# Designing a minibinder for a Caldicellulosiruptor regulatory domain protein

The target is a regulatory domain protein from Caldicellulosiruptor.

Target sequence: MKKIELLKQDMDKVIKEIFMIAIDILGGPKKLVEYKRLTWLASLMEAIFVIYLHNEENKSADEIAEFLGISSQTAKTILQSKPEYAQMKLENSESSEKTHIAGGIAKIAYKKWKEENEKGSMAV

Starting binder sequence: KKKKKKKKKKKKKRKILIKYMIEMFKEFKQYLEKRLKYVEERIKKGGGSKELKEYKKVLKSFIKELKEMIEELEKLLNQ

All structures and binding outcomes here are computed predictions, and none has been measured.

## The edges of the interface

What does histidine in place of the binder's Arg14 do? This arginine, on the first helix, forms a salt bridge with target Glu46 and lies against Ile70. Predicted binding is weaker, so the starting sequence remains the working design. The variant cannot be placed reliably on the target, but a shorter, mostly neutral histidine would probably lose the salt bridge.

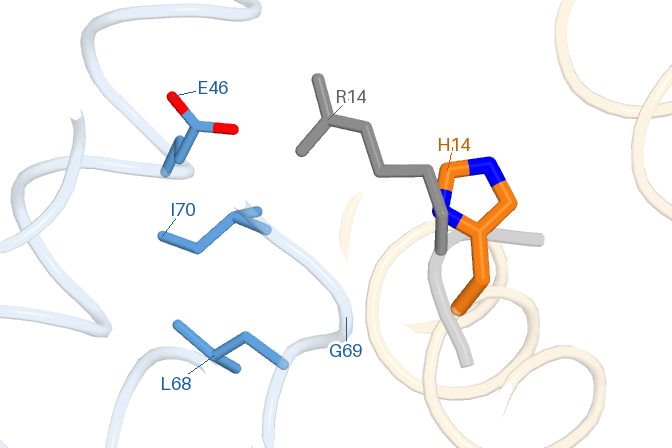
Histidine (orange) in place of binder Arg14 (gray), with target Glu46, Leu68, Gly69 and Ile70 in blue. These views use one predicted model apiece and draw its polar contacts as dashes; the text counts only contacts that most of the models share.

What about tryptophan in place of Arg14, together with methionine in place of Leu73? The arginine pairs with target Glu46, while Leu73, on the binder's second helix, has no consistent partner. This is a far poorer predicted binder, with no dependable pose, and it is dropped. A bulky ring may be a poor stand-in for a positive charge, though the methionine could also contribute.

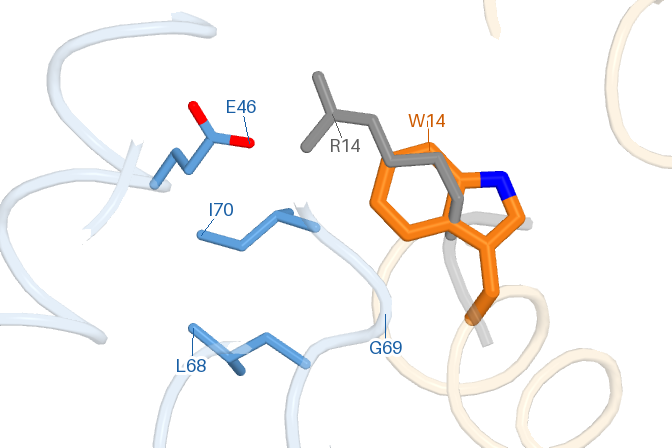
Tryptophan in place of binder Arg14, beside target Glu46 and Ile70.

How does alanine in place of Glu65 fare? This second-helix glutamate rests against target Leu38. Predicted binding is essentially unchanged, and the substitution is not kept. Alanine only grazes Leu38, which loses its contact with binder Phe62 and gains one with binder Met69, so the changes may cancel out.

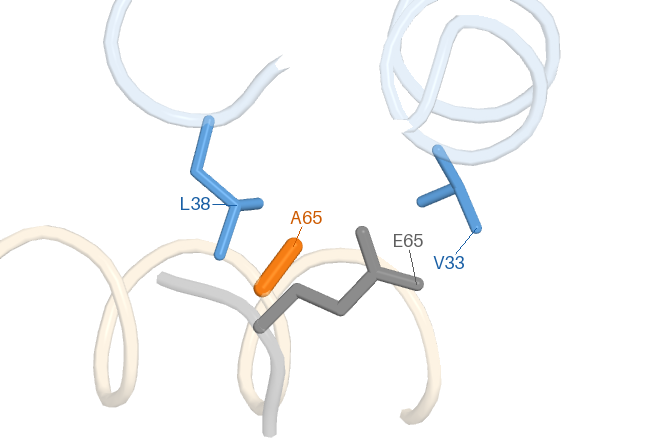
Alanine in place of binder Glu65, with target Val33 and Leu38.

What happens with phenylalanine in place of Lys13? This first-helix lysine makes a salt bridge with target Glu66, hydrogen-bonds to that residue's backbone and touches Phe67. The variant underperforms in silico and is set aside. Its placement is uncertain, but phenylalanine can supply neither polar interaction, which may explain the loss.

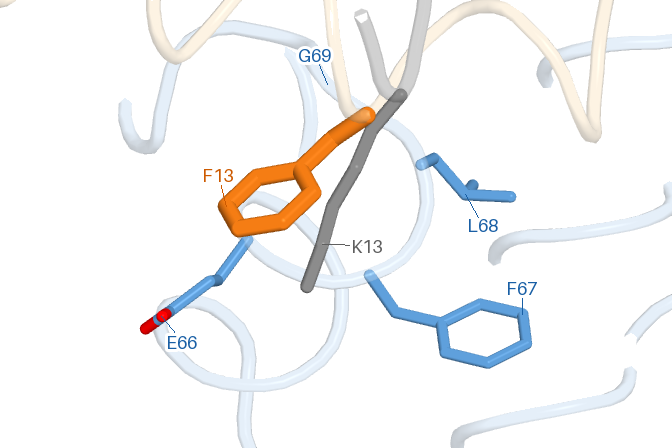
Phenylalanine in place of binder Lys13, near target Glu66 and Phe67.

What if the binder has leucine in place of Lys13 and serine in place of Phe62? The lysine pairs with target Glu66, while Phe62, on the second helix, covers target Pro29, Leu32, Val33 and Leu38. The pair is expected to hurt and is not carried forward. No clear pose emerges; removing a charge or uncovering that nonpolar patch could each be costly.

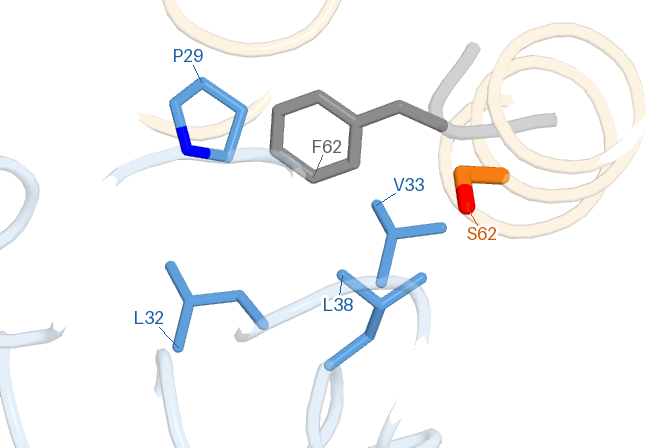
Serine in place of binder Phe62, with target Pro29, Leu32, Val33 and Leu38.

How do arginine in place of Lys13 and phenylalanine in place of Leu66 compare with the working design? Binder Lys13 engages target Glu66 and Phe67, whereas binder Leu66 only brushes target Leu38 and Leu41. Predicted binding is reduced, and neither substitution stays. The new contacts are unresolved. Since arginine keeps the positive charge, its different shape or the extra bulk at position 66 may be responsible.

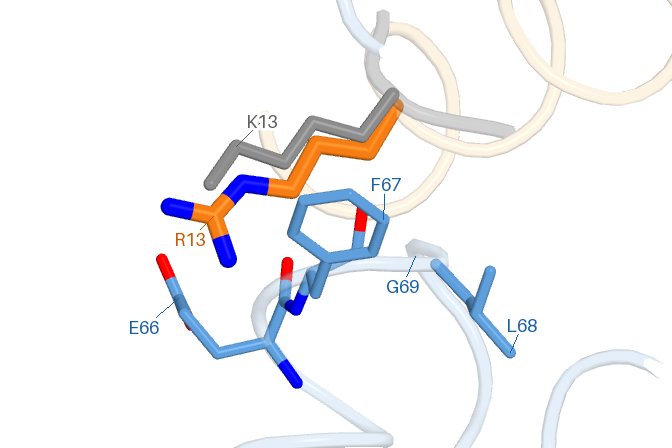
Arginine in place of binder Lys13, overlaid on the earlier design's pose near target Glu66 and Phe67.

What follows from glutamate in place of Met24 and isoleucine in place of Phe62? The binder's methionine lies against target Lys16 and Met45, and its phenylalanine against the patch around target Leu32. The result is a poorer predicted binder, so the working design stands. With no trustworthy pose, the cause is open: a charge beside target Met45 may be unfavorable, or isoleucine may cover less of the patch than the ring does.

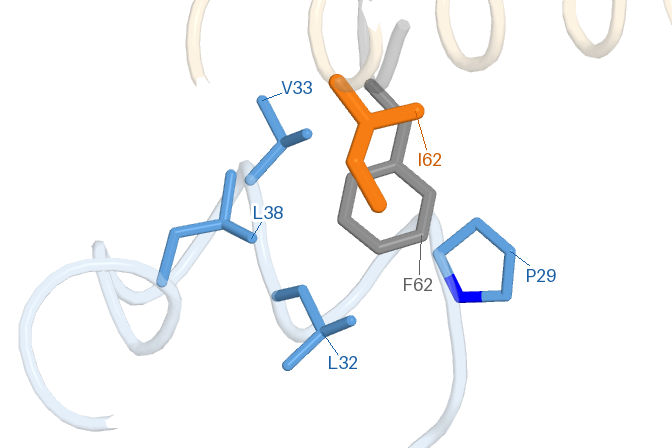
Isoleucine in place of binder Phe62, with target Pro29, Leu32, Val33 and Leu38.

## The central nonpolar surface and its flanks

What does phenylalanine in place of Leu17 do? This first-helix leucine sits against target Phe49 and Leu68. Predicted binding is much stronger, and the variant becomes the working design. The ring keeps both partners and also reaches target Met45 and Glu46, suggesting that it fills this largely nonpolar site more completely. That apparently outweighs the contacts lost between binder Ile16, Tyr20 and Met21 and target Leu6, Leu7 and Glu46, respectively.

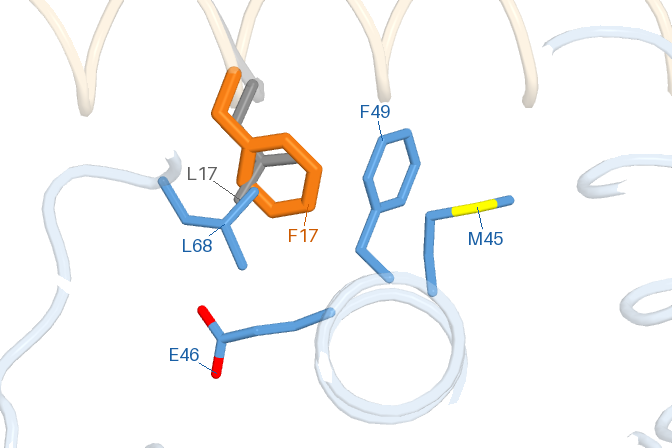
Phenylalanine in place of binder Leu17, among target Met45, Glu46, Phe49 and Leu68.

How does this design respond to asparagine in place of Arg14 and glutamine in place of Met24? The arginine bridges to target Glu46 and touches Gly69 and Ile70; the methionine meets target Lys16 and Met45. Predicted binding is much weaker, and both substitutions are discarded. Asn14 hydrogen-bonds to the backbone of target Gly69, while Gln24 keeps the methionine's partners and hydrogen-bonds to target Asp12. These new bonds seem unable to repay the lost salt bridge, the loss of nonpolar character at position 24, or both.

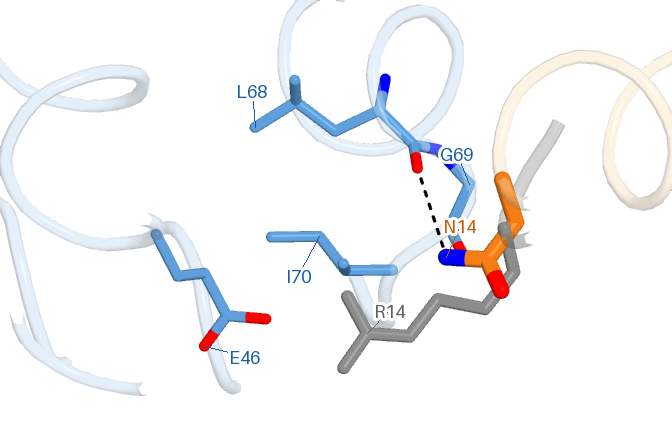
Asparagine in place of binder Arg14, with target Glu46, Gly69 and Ile70.

What about arginine in place of Lys10 with alanine in place of Phe25? Binder Lys10 lies along target Gly69 and Ile70, hydrogen-bonding to the latter's backbone, while Phe25 nestles among target Phe19, Leu41, Ala42 and Met45. The variant greatly underperforms in silico and is dropped. It has no reliable pose. Emptying the ring's hydrophobic site is the likelier cause, although this round does not separate the two substitutions.

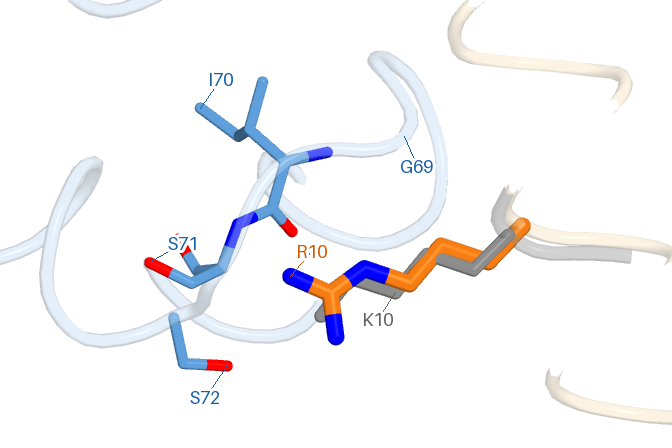
Arginine in place of binder Lys10, beside target Gly69, Ile70 and Ser71.

What comes of tyrosine in place of Phe28 and asparagine in place of Glu65? The first-helix phenylalanine contacts target Phe19, Met20 and Ile23, and the glutamate contacts target Leu38. Predicted binding is improved, and both substitutions enter the working design. Each new residue touches the same partners as its predecessor, so the contacts do not explain the gain.

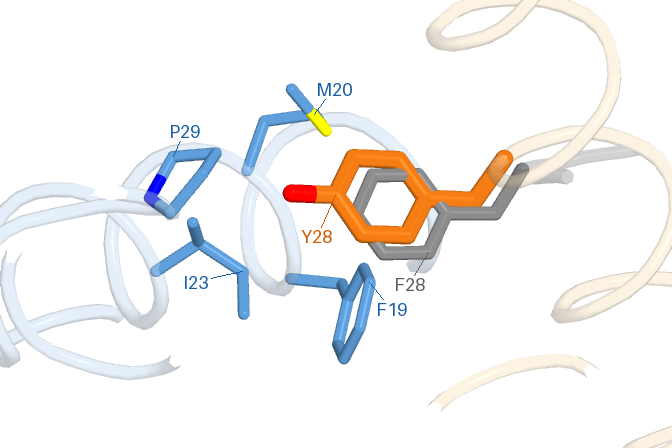
Tyrosine in place of binder Phe28, with target Phe19, Met20 and Ile23.

What if the binder carries tryptophan in place of Phe17 and isoleucine in place of Tyr20? Here Phe17 touches target Glu46, Phe49 and Leu68, while Tyr20 hydrogen-bonds to target Asp12 and leans on Phe49. Predicted binding is about the same, and the pair is not adopted. Trp17 meets target Met11, Phe49, Phe67 and Leu68 and hydrogen-bonds to the Phe67 backbone. Ile20 loses Asp12 and scarcely reaches Phe49, which binder Met21 now touches. Gains and losses plausibly balance.

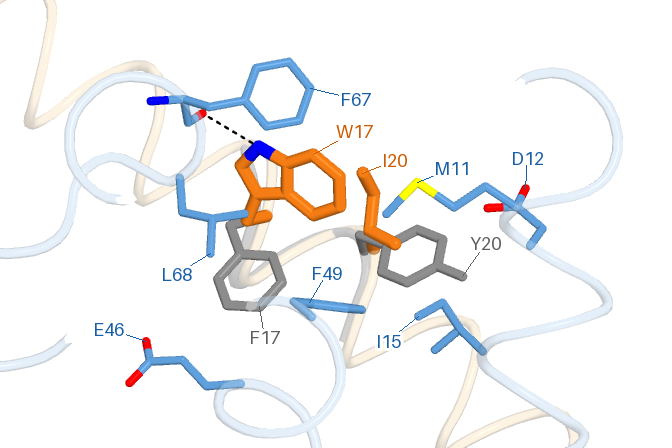
Tryptophan and isoleucine in place of binder Phe17 and Tyr20, with target Met11, Asp12, Phe49 and Phe67.

## Around the target's Glu46 and the Gly69 loop

How does aspartate in place of the binder's Arg14 fare? The arginine still pairs with target Glu46 and lies along Gly69 and Ile70. This is a far poorer predicted binder, so arginine stays. The variant's position on the target is uncertain, but aspartate would trade an attraction to Glu46 for a possible repulsion. That fits the earlier rounds, in which every variant lacking this arginine also loses ground.

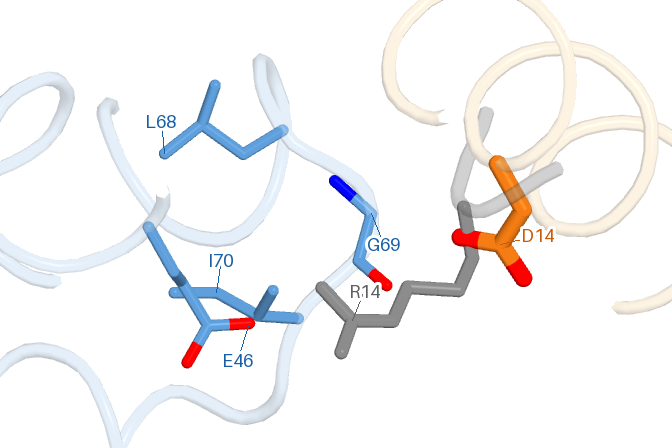
Aspartate in place of binder Arg14, near target Glu46 and Ile70.

What do glutamine in place of Lys9 and valine in place of Lys10 do? Binder Lys9 only skims target Glu66, while Lys10 contacts target Gly69 and hydrogen-bonds to the Ile70 backbone. Predicted binding hardly changes, and the working design keeps both lysines. Gln9 has no lasting contact, and Val10 retains only Gly69, suggesting that the backbone hydrogen bond contributes little.

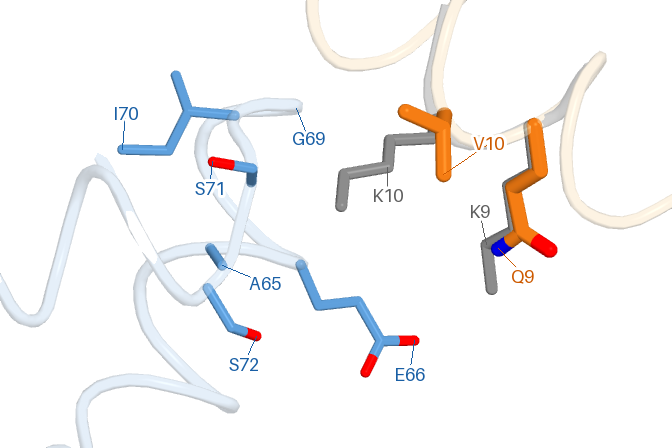
Glutamine and valine in place of binder Lys9 and Lys10, with target Glu66, Gly69 and Ile70.

What happens with asparagine in place of the binder's Phe17? The ring sits among target Glu46, Phe49 and Leu68. The substitution is expected to hurt greatly and is rejected. No settled pose is available, but a small polar amide probably leaves bare a surface that leucine, phenylalanine and tryptophan can all cover.

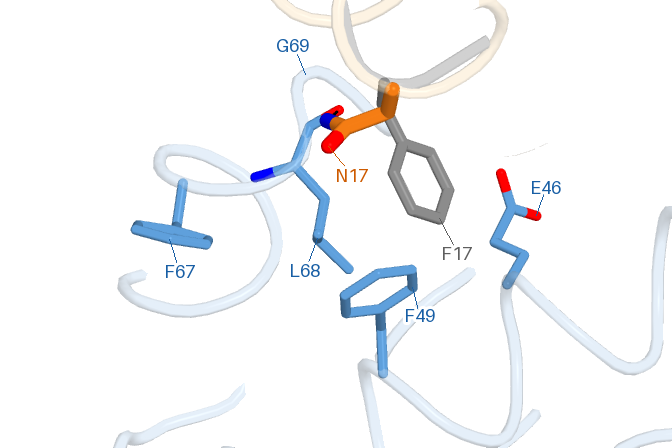
Asparagine in place of binder Phe17, with target Glu46, Phe49 and Leu68.

## Around the target's Lys16, Phe19 and Met45

What about leucine in place of Glu27 and alanine in place of Tyr28? The binder's glutamate forms a salt bridge with target Lys16, and its tyrosine covers target Phe19, Met20 and Ile23. Predicted binding is sharply reduced, and neither substitution is kept. The new contacts cannot be assigned. The pair removes both a charge partner and an aromatic surface, and either loss could matter.

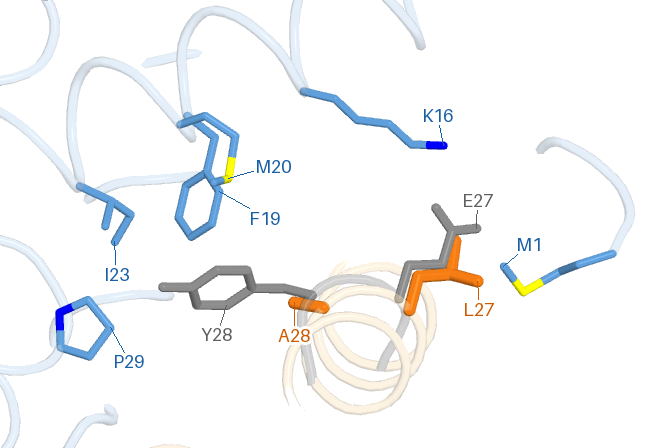
Leucine and alanine in place of binder Glu27 and Tyr28, overlaid on the earlier design's pose near target Lys16, Phe19 and Met20.

How do phenylalanine in place of Glu23 and tyrosine in place of Leu66 fare? Binder Glu23 has no regular target partner, and Leu66 makes only glancing contact with target Leu38. The variant underperforms by a wide margin in silico and is dropped. Phe23 finds no steady partner, and Tyr66 just brushes target Phe19. Meanwhile, binder Tyr28 loses target Phe19, and binder Phe62 loses target Val33 and Leu38. A ring at position 66 may crowd these neighbors, which would also fit the earlier round with phenylalanine there.

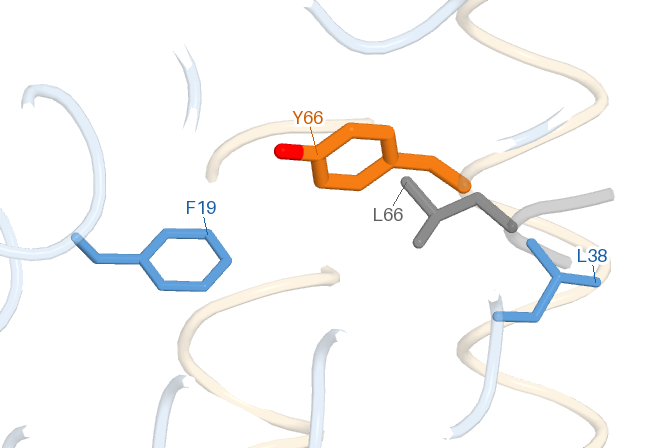
Tyrosine in place of binder Leu66, with target Phe19 and Leu38.

What follows from lysine in place of Glu23 and valine in place of Met24? The binder's glutamate has no steady contact, while its methionine touches target Ile15, Lys16 and Met45. This is a better predicted binder, and it becomes the working design. Val24 exchanges Ile15 for target Phe19, while binder Lys13, Phe17 and Tyr20 gain contacts with target Phe67, Met45 and Ile15, respectively. The compact valine may let the helix settle more snugly. Lys23 sits near the like-charged target Lys16, which offers no obvious benefit, but neither substitution is tested alone.

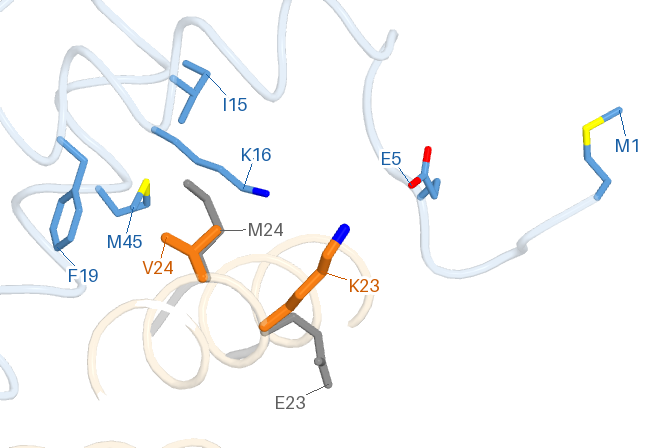
Lysine and valine in place of binder Glu23 and Met24, with target Ile15, Lys16, Phe19 and Met45.

What if the binder has methionine in place of Phe17 and threonine in place of Tyr28? Phe17 now contacts target Met45, Glu46, Phe49 and Leu68, and Tyr28 rests on target Phe19 and Met20. Predicted binding is far weaker, and both rings are retained. The variant has no convincing pose; a flexible methionine and a small threonine may cover these sites less well, though their separate effects are unknown.

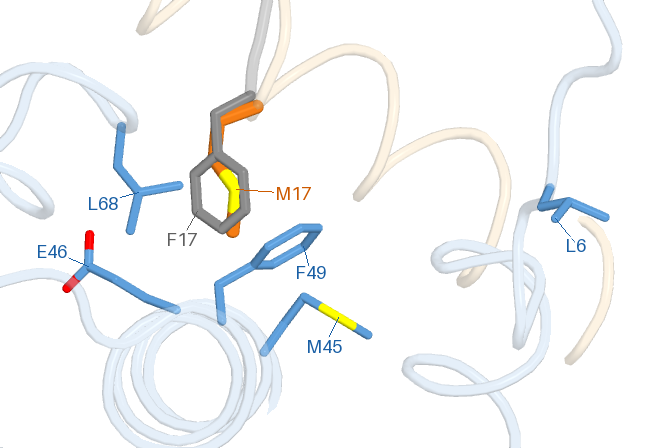
Methionine in place of binder Phe17, among target Met45, Glu46, Phe49 and Leu68.

## The interface as a whole

The best design carries phenylalanine in place of Leu17, lysine in place of Glu23, valine in place of Met24, tyrosine in place of Phe28 and asparagine in place of Glu65. It is a far better predicted binder than the starting design, and its interface is modelled with confidence.

Final binder sequence: KKKKKKKKKKKKKRKIFIKYMIKVFKEYKQYLEKRLKYVEERIKKGGGSKELKEYKKVLKSFIKNLKEMIEELEKLLNQ

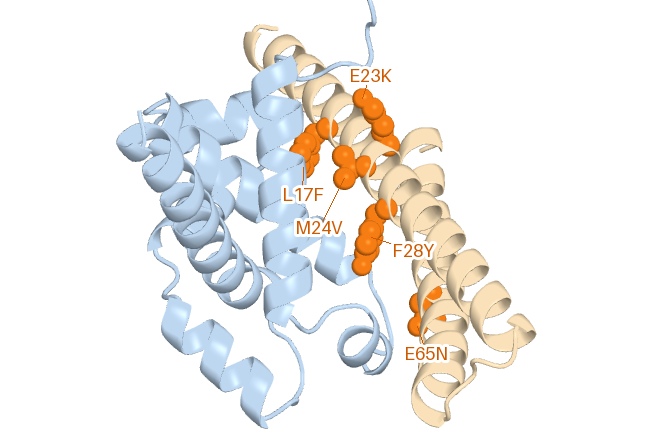
The final complex, with the target in pale blue, the binder in pale orange and side chains that differ from the start as orange spheres.

What does this target want from a binder? The predictions favor a nonpolar face rich in aromatic rings. The clearest case is binder position 17, where phenylalanine against target Met45, Phe49 and Leu68 brings a large predicted gain on its own. Paired substitutions also support keeping Phe25 by target Leu41 and Ala42, a ring at position 28 over target Phe19 and Met20, and Phe62 on the patch around target Leu32. Position 24 appears to suit a nonpolar side chain such as valine.

Around that face, the predictions favor complementary charges, above all binder Arg14 opposite target Glu46, with support for Lys13 near target Glu66 and, less directly, Glu27 opposite target Lys16. Binder positions 9, 10 and 65 look more tolerant. The models argue against replacing Arg14, putting small or polar side chains in the hydrophobic sites, or adding a bulky ring at binder position 66.